# Fitting a nanobody to a DUF3887 domain

A phenylalanine on one of its helices marks a site on the DUF3887 domain-containing protein of *Mycolicibacterium bacteremicum*. The site also includes several methionines, a set of strands bearing arginines, and the tail of the chain.

Target sequence: MPPTAAAEVAPDQVALSTLDEIVRGDFPAAAAEFNPTMKMFLSPPALQQSWDMYQQMFGRYVSHGMPENIARGDATVVNVPLQMAQRPGQFRLTVQPDGSVASLTFLREGVPVP

Starting nanobody: QVQLQESGGGLVQPGGSLRLSCAASGSISDDDQVGWYRQAPGKQREPVAISVMVWFPTYAEPVKGRFTISRDNAQNKVYLQMNSLKPEDTAVYYCWLHGGSTVTESWGQGTQVTVSS

Predicted structure:
């Protein structure tokens, strides 16, 4: 069923939706797309604490740049430049073919995708 | 693939300390998640300490305040400092690496920690 198979959410849209949920403070929604492994080590309270600490170091969130998709096997790494009040950063998300999130990190500028 | 090798396990009395080390065969990136899991006899493998981001460790409730994870990306090493050890900490401890960008998991072979008088 080719038309039906094409209805999956695009990885960049998953990343931007997740970032929006984080920025709005809806950490349960942001974590809802995590795969089981991610849910095990990055709970909504842990995600909130990590975002709060990131903003302490980088300044408050201002905006984001254009997402960039990087293929890694059948998964997609989405890198989203972040404009933070004190220094730039990166929001990095790995999206599996089923649309679930396998990785989420807040990074300093310049960390390459491995 | 990154290969992981643990060391530092052994027999220690209750209240004692051990430091586990994990050597990675390749580079550990800032966007990699690294950590320690453990498995006691008859139990499921469980997370103990995870460095979710370079600057953000998380800990299982039973080990909070007693265990400290650290990592040295320049040396491709991950550590677990275990203080105030209790008999219930007895388990095989596994180093774990989850490649953020590669969606791969690497596990060490495990190192036995036994806390007994």
């Amino acid at each position: 069923m080719p038309p039906t198979a094409a209805a999956e959410v695009a990885p960049d849209q998953v990343a931007l939706s997740t970032l929006d949920e984080i920025v709005r403070g809806d950490f349960p929604a942001a974590a809802a797309e995590f795969n089981p492994t991610m849910k095990m080590f990055l709970s909504p309270p842990a995600l909130q604490q990590s975002w709060d600490m990131y903003q302490q170091m980088f300044g408050r969130y201002v905006s984001h740049g254009m997402p960039e998709n990087i293929a890694r096997g059948d998964a997609t790494v989405v890198n989203v430049p972040l404009q933070m009040a004190q220094r730039p950063g990166q929001f990095r998300l790995t999206v599996q073919p089923d649309g679930s999130v396998a990785s989420l990190t807040f990074l300093r500028e310049g960390v390459p995708v491995p | 693939q990154v290969q992981l090798q643990e060391s530092g396990g052994g027999l220690v009395q209750p209240g004692g300390s051990l430091r586990l080390s994990c050597a990675a065969s390749g580079s550990i990136s800032d966007d990699d998640q690294v950590g320690w899991y453990r498995q006691a006899p008859g139990k499921q493998r469980e997370p103990v300490a995870i460095s979710v981001m370079v600057w953000f460790p998380t800990y299982a409730e039973p080990v909070k305040g007693r265990f400290t994870i650290s990592r040295d990306n320049a040396q491709n090493k991950v550590y677990l400092q275990m203080n105030s050890l209790k008999p219930e900490d007895t388990a095989v401890y596994y180093c774990w690496l989850h490649g953020g960008s590669t969606v791969t998991e690497s596990w060490g072979q495990g190192t036995q920690v036994t806390v007994s008088s």

All structures and outcomes described here were computed, and none was tested by experiment. Residues are numbered sequentially along each chain, not by an antibody scheme.

At the start, that phenylalanine, target F41, lay against binder I50 and W96. Binder M53, W55 and F56 in CDR2 covered the surface around target S50, while D30 and D31 in CDR1 paired with target arginines. Each trial edited the best design so far and was compared with it. Edits were discarded unless described as kept.

## Trial 1: G100R

With G100R in CDR3, computed binding went down sharply. The glycine backbone had hydrogen-bonded to target T94, on a strand, and the variant could not be placed reliably. A long cationic side chain may have been hard to accommodate near target R92.

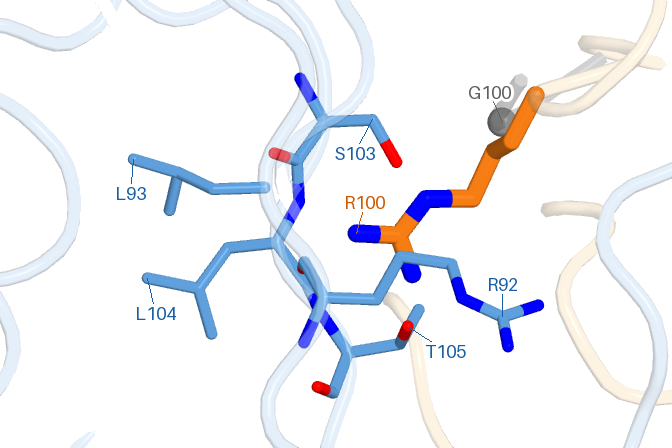
G100R laid onto the earlier pose, with the old residue gray, the new side chain orange and target residues, including R92, S103 and T105, blue. Dashes in these pictures mark polar contacts in a single prediction; some don't hold up in repeat predictions, and the text doesn't count them.

## Trial 2: G100M

G100M came out far behind in the prediction. The pose with the hydrogen bond to target T94 again gave way to an uncertain one. Methionine is neutral, so bulk or lost backbone freedom was a likelier common cause than charge.

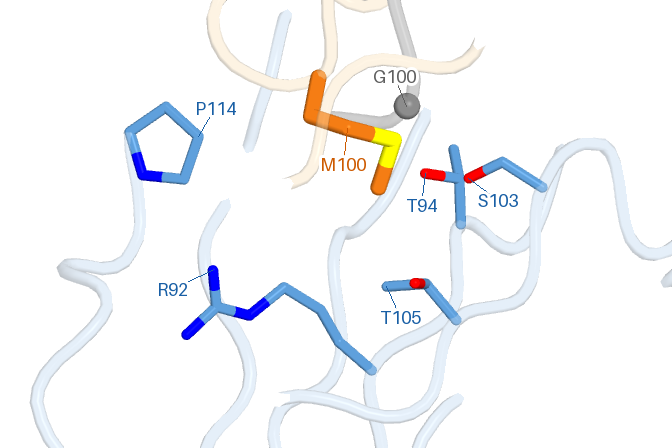
G100M beside target R92, T94 and S103.

## Trial 3: V52T

The CDR2 edit V52T was predicted to impair binding. Valine had rested against target L42, whereas threonine only grazed target S50 and T105. The two side chains have similar shapes, suggesting that a hydroxyl suited this nonpolar spot less well than a methyl.

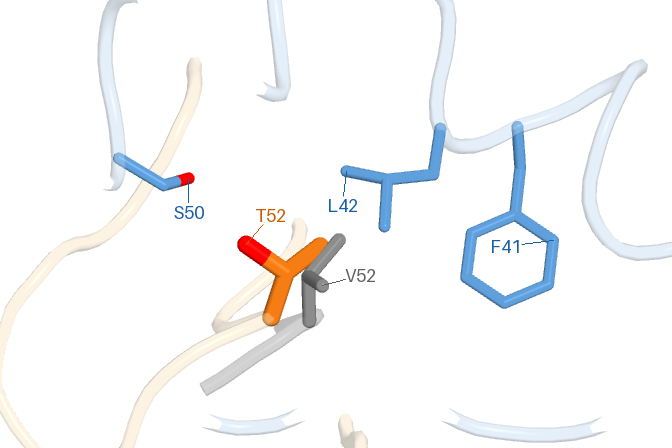
V52T with target F41, L42 and S50.

## Trial 4: Q33K/W55F

Q33K/W55F, spanning CDR1 and CDR2, was far inferior by the score. Binder Q33 had only brushed the target, but W55 had nestled among target S50, M53, Y54, M57 and F106. No dependable pose emerged, and the effects of the two edits could not be separated.

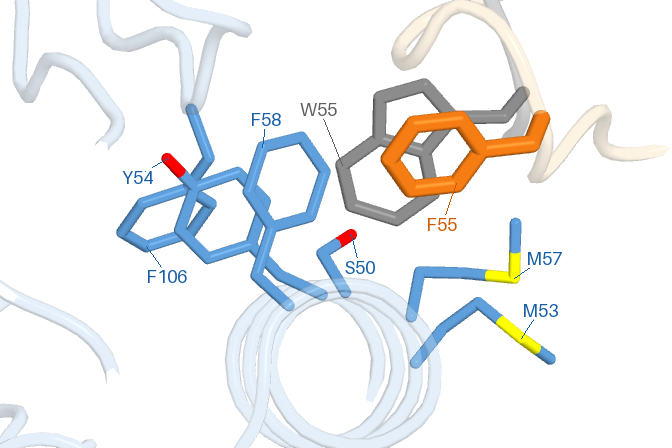
W55F among target M53, Y54, M57 and F106.

## Trial 5: T58V

T58V in CDR2 came out ahead in the prediction and was kept. Threonine had lightly touched target F41 and A46, and valine retained only the faint contact with F41. A nonpolar group may have been more suitable beside that ring, although the contacts themselves showed no gain.

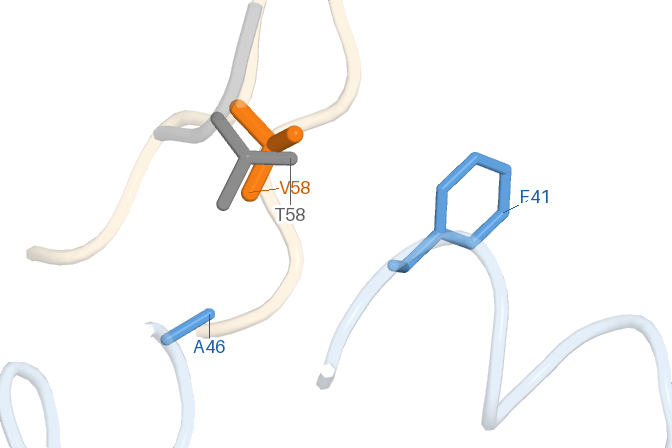
T58V near target F41 and A46.

## Trial 6: I50A

Computed binding went down with I50A in CDR2. Alanine still met target F41, but presumably covered less of it than isoleucine had. Binder P47 reached target M40 and binder H98 hydrogen-bonded to the backbone of target A102, while binder D30 left target V111.

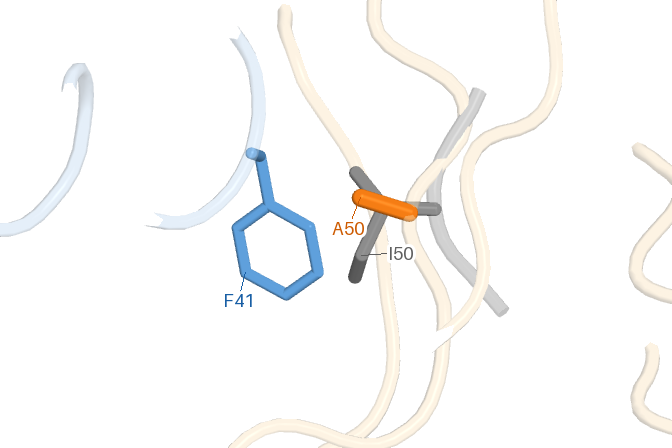
I50A beside target F41.

## Trial 7: V58L/W96F

V58L/W96F was predicted to impair binding greatly. Leucine settled more firmly than valine against target F41 and reached A46, but the smaller ring at CDR3 position 96 lost its hold on F41. Binder V52 also parted from target L42, and binder W55 from target M53. Losing the tryptophan was a plausible cause, though neither edit was tested alone.

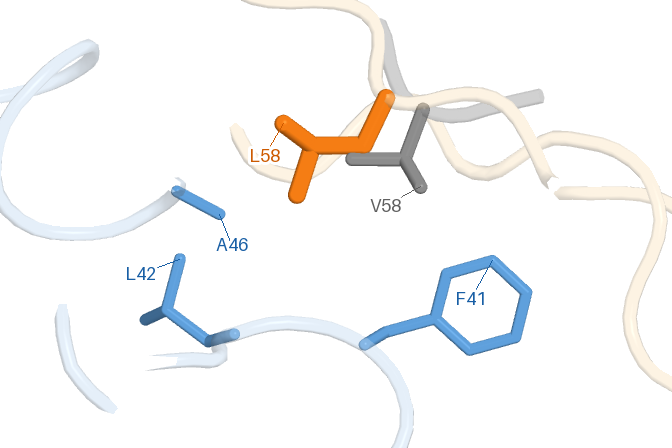
V58L with target F41, L42 and A46.

## Trial 8: S101Q

The CDR3 edit S101Q fell far behind in the prediction. Serine had lain against the target's terminal P114, and the glutamine variant had no reliable pose. The longer side chain may have fitted poorly next to the backbone hydrogen bond made by binder G100.

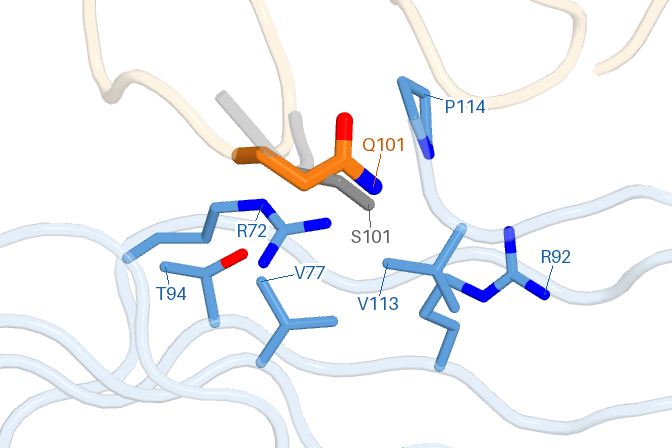
S101Q near target V77, T94 and P114.

## Trial 9: T102N/V103F

T102N/V103F, also in CDR3, sent computed binding steeply down. Binder T102 had made no lasting contact, and V103 had only skimmed target A75 and T94. The variant's placement was uncertain, and those slight contacts did not explain the loss.

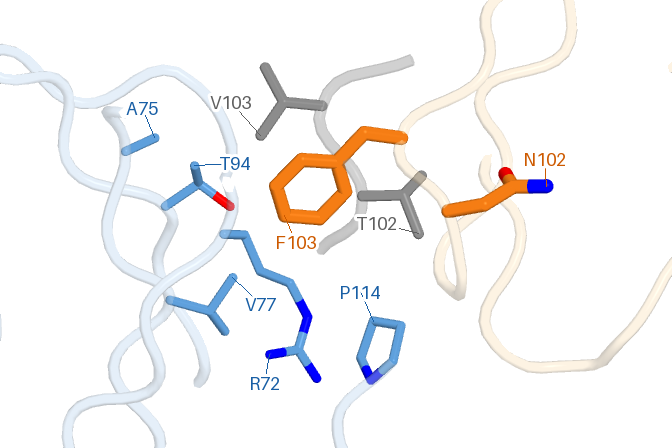
T102N/V103F with target R72, A75, V77 and T94.

## Trial 10: F56W

By the score, F56W in CDR2 was greatly inferior. Phenylalanine had lain along a target helix, against A46, Q49, S50 and M53, whereas tryptophan retained only Q49 and M53. The larger ring apparently could not sit as closely along the helix.

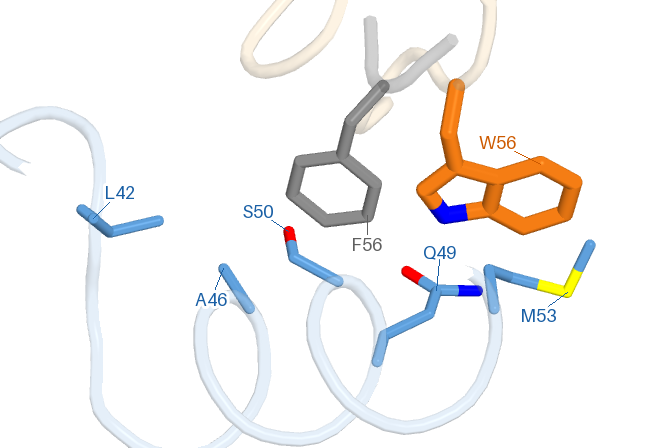
F56W beside target A46, Q49, S50 and M53.

## Trial 11: H98V

H98V in CDR3 came out behind in the prediction. Histidine had just reached target A102, and valine made no persistent contact. So small a change at the interface left the result largely unexplained.

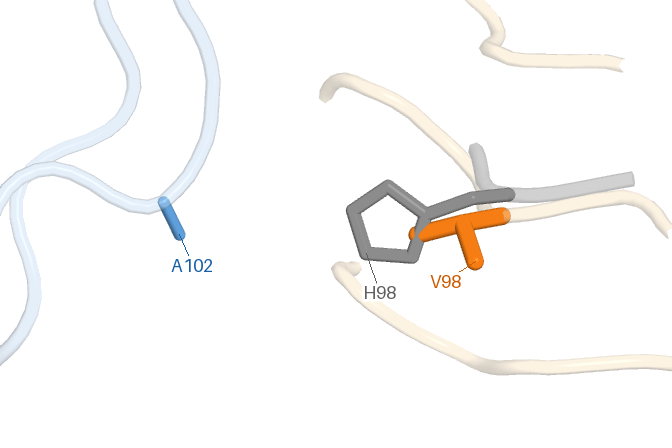
H98V near target A102.

## Trial 12: P57A

P57A in CDR2 was predicted to improve binding and was kept alongside T58V. Neither proline nor alanine held a contact with the target, but binder Q33 now leaned on target F41. Proline restricts the backbone, so its removal may have let neighbouring residues settle more favorably.

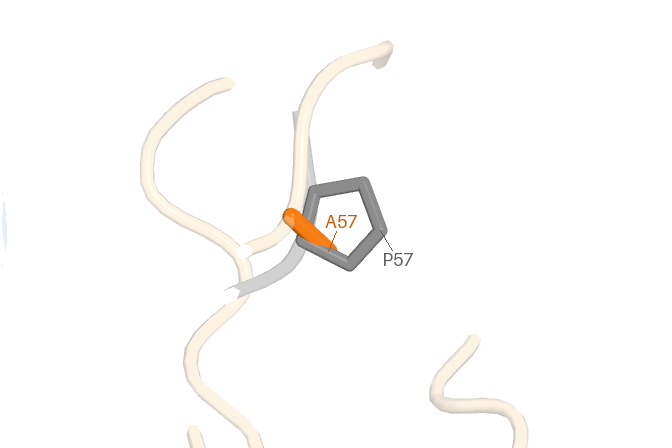
P57A, with no target residue close enough to be drawn.

## Trial 13: S101Q

S101Q, repeated with P57A in place, was inferior by the score. This time glutamine preserved serine's contact with target P114 and added V77. Binder V103 gained target Q96, but binder D31 lost P114. Both trials suggested that the smaller serine suited this position, even when glutamine reached more of the target.

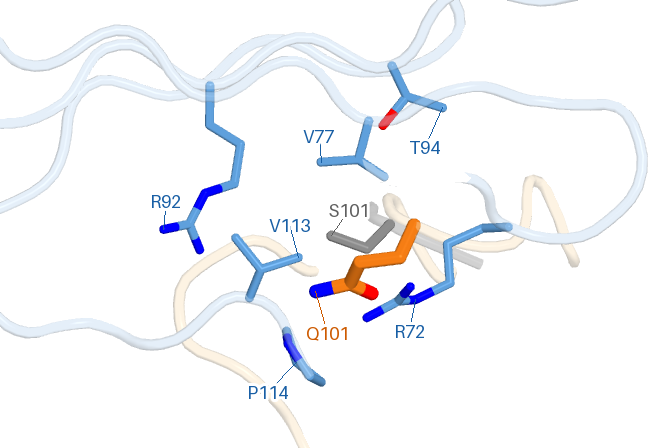
S101Q with target R72, V77 and P114.

## Trial 14: D30Q

D30Q in CDR1 left computed binding about the same. Glutamine stayed against target V111 but gave up the salt bridge to R108, and binder D31 slipped off target L107. The bridge probably contributed little overall, as often happens when water competes for the charges.

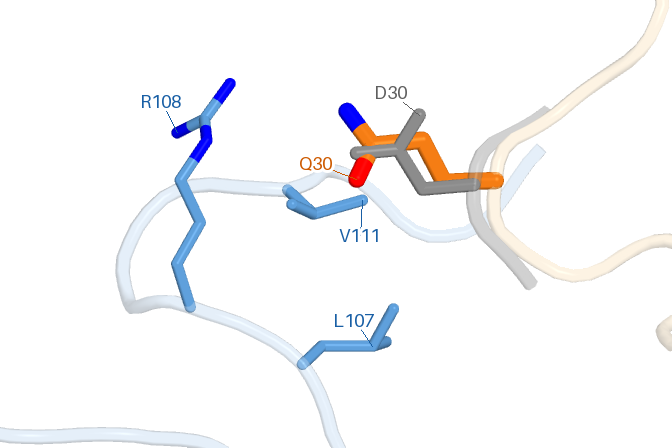
D30Q beside target L107, R108 and V111.

## Trial 15: V58I

V58I came out roughly level with the best design so far. Valine by now sat squarely against target F41, and isoleucine did likewise. The extra carbon appeared to add nothing.

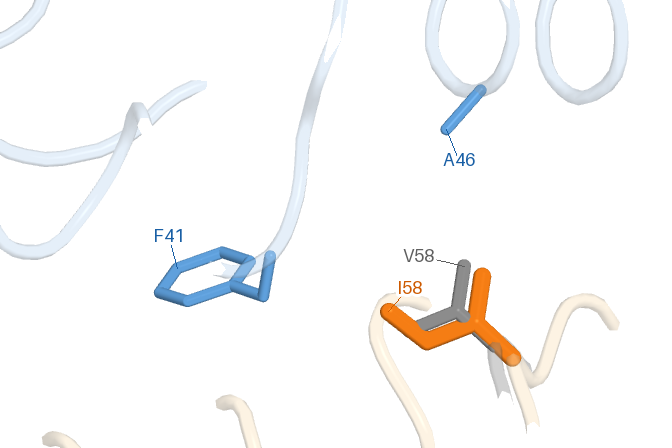
V58I with target F41 and A46.

## Trial 16: I50V

I50V was about equal by the score. Both residues pressed against target F41. Taken with I50A, this suggested that a branched aliphatic side chain covered the ring adequately, while a lone methyl did not.

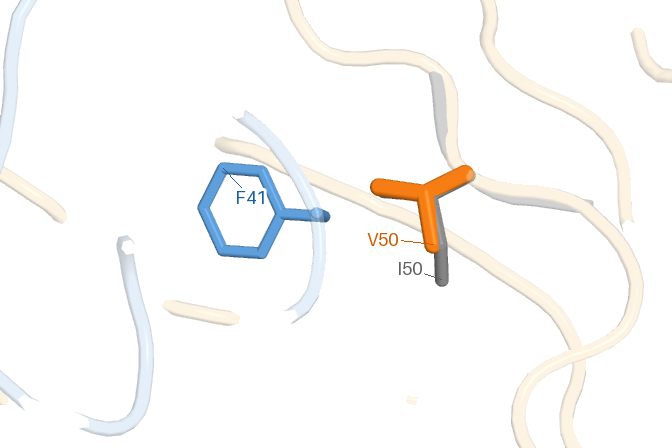
I50V next to target F41.

## Trial 17: S29I/D31N

The CDR1 pair S29I/D31N was predicted to impair binding severely. Binder S29 had only grazed the target's tail, whereas D31 had formed a salt bridge with target R92 and touched T105, L107 and P114. The variant yielded no trustworthy pose. Losing the charge was a reasonable explanation, but an effect of S29I could not be excluded.

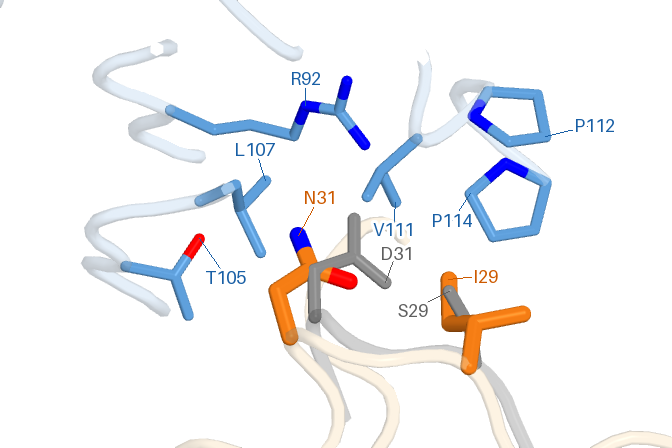
S29I/D31N laid onto the earlier pose, with target R92, L107, V111 and P114.

## Trial 18: M53F/G100V

Computed binding went far down with M53F/G100V. Phenylalanine retained methionine's contacts with target S50, T105 and F106 and added L104. Valine preserved the backbone hydrogen bond to target T94 and touched S103, while binder S101 and V103 reached target R72.

However, binder Q33 and V52 both lost target F41, and binder D31 lost target P114. Added bulk from either edit may have shifted the nanobody, trading useful contacts for less useful ones.

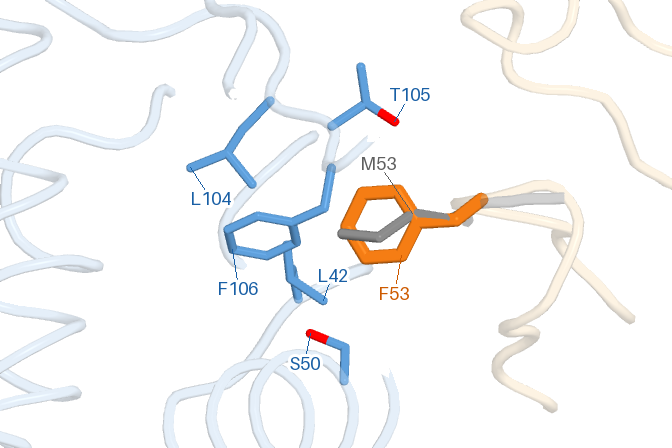
Binder M53F among target S50, L104, T105 and F106.

## Trial 19: Q33K/W55F

Q33K/W55F, repeated with T58V and P57A in place, was superior by the score and was kept. Lysine gave up glutamine's contact with target F41 and only brushed M38, A102 and S103. Phenylalanine met the same target residues as tryptophan had (S50, M53, Y54, M57 and F106), but lacked its hydrogen bond to the F106 backbone. Binder P47 gained target F41 and binder M53 gained target L42, while binder D31 lost target P114.

Neither edit could be credited alone. The same pair had fallen far behind in trial 4, so its effect depended on the rest of the nanobody, perhaps because the intervening edits had changed how CDR2 could settle.

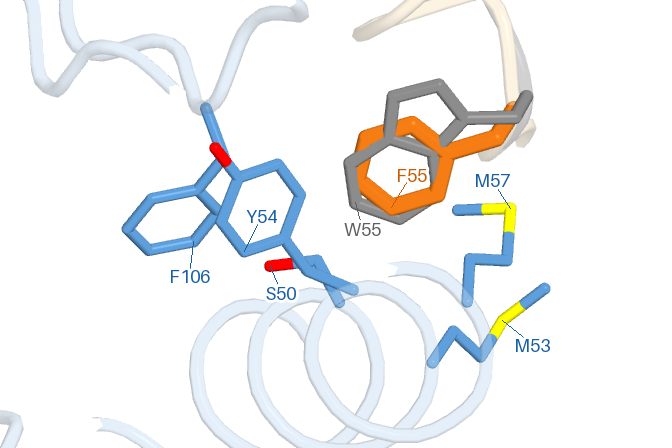
W55F with target S50, M53, Y54, M57 and F106.

## The design with Q33K/W55F/P57A/T58V

The best design overall carried Q33K/W55F/P57A/T58V. It came out far ahead of the starting nanobody in the prediction, with a confidently modelled interface.

Final nanobody: QVQLQESGGGLVQPGGSLRLSCAASGSISDDDKVGWYRQAPGKQREPVAISVMVFFAVYAEPVKGRFTISRDNAQNKVYLQMNSLKPEDTAVYYCWLHGGSTVTESWGQGTQVTVSS

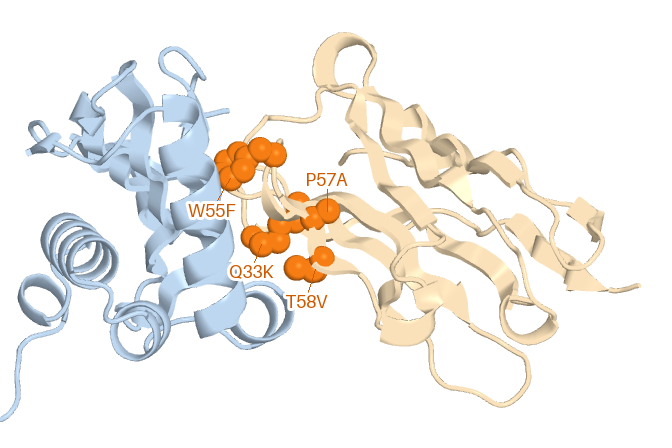
The final complex, with the target pale blue, the binder pale orange and the side chains of Q33K/W55F/P57A/T58V as orange spheres.

## What this target wants from a binder

The predictions favored a hydrophobic enclosure for target F41, built from binder Y37 and P47 in the framework, I50, V52 and V58 in CDR2, and W96 in CDR3. Valine and isoleucine served about equally at positions 50 and 58. Nearby, the favored design placed binder M53 against target L42 and the strand bearing F106, and phenylalanines 55 and 56 against the helix bearing target M53. Alanine was preferred to proline at binder position 57, and K33 with F55 was favored only once A57 and V58 were present.

Along the target's strands and tail, the predictions favored small residues: binder G100, hydrogen-bonded to target T94, and binder S101, against target P114. The salt bridge from binder D31 to target R92 appeared worth preserving, as did binder W96, although both were edited only in pairs. The charge on binder D30 was dispensable.

The predictions disfavored extra bulk at binder positions 56, 100 and 101, a hydroxyl at 52, alanine at 50 and valine at 98. They also went against paired edits that loosened the cover over target F41, even when new contacts formed elsewhere.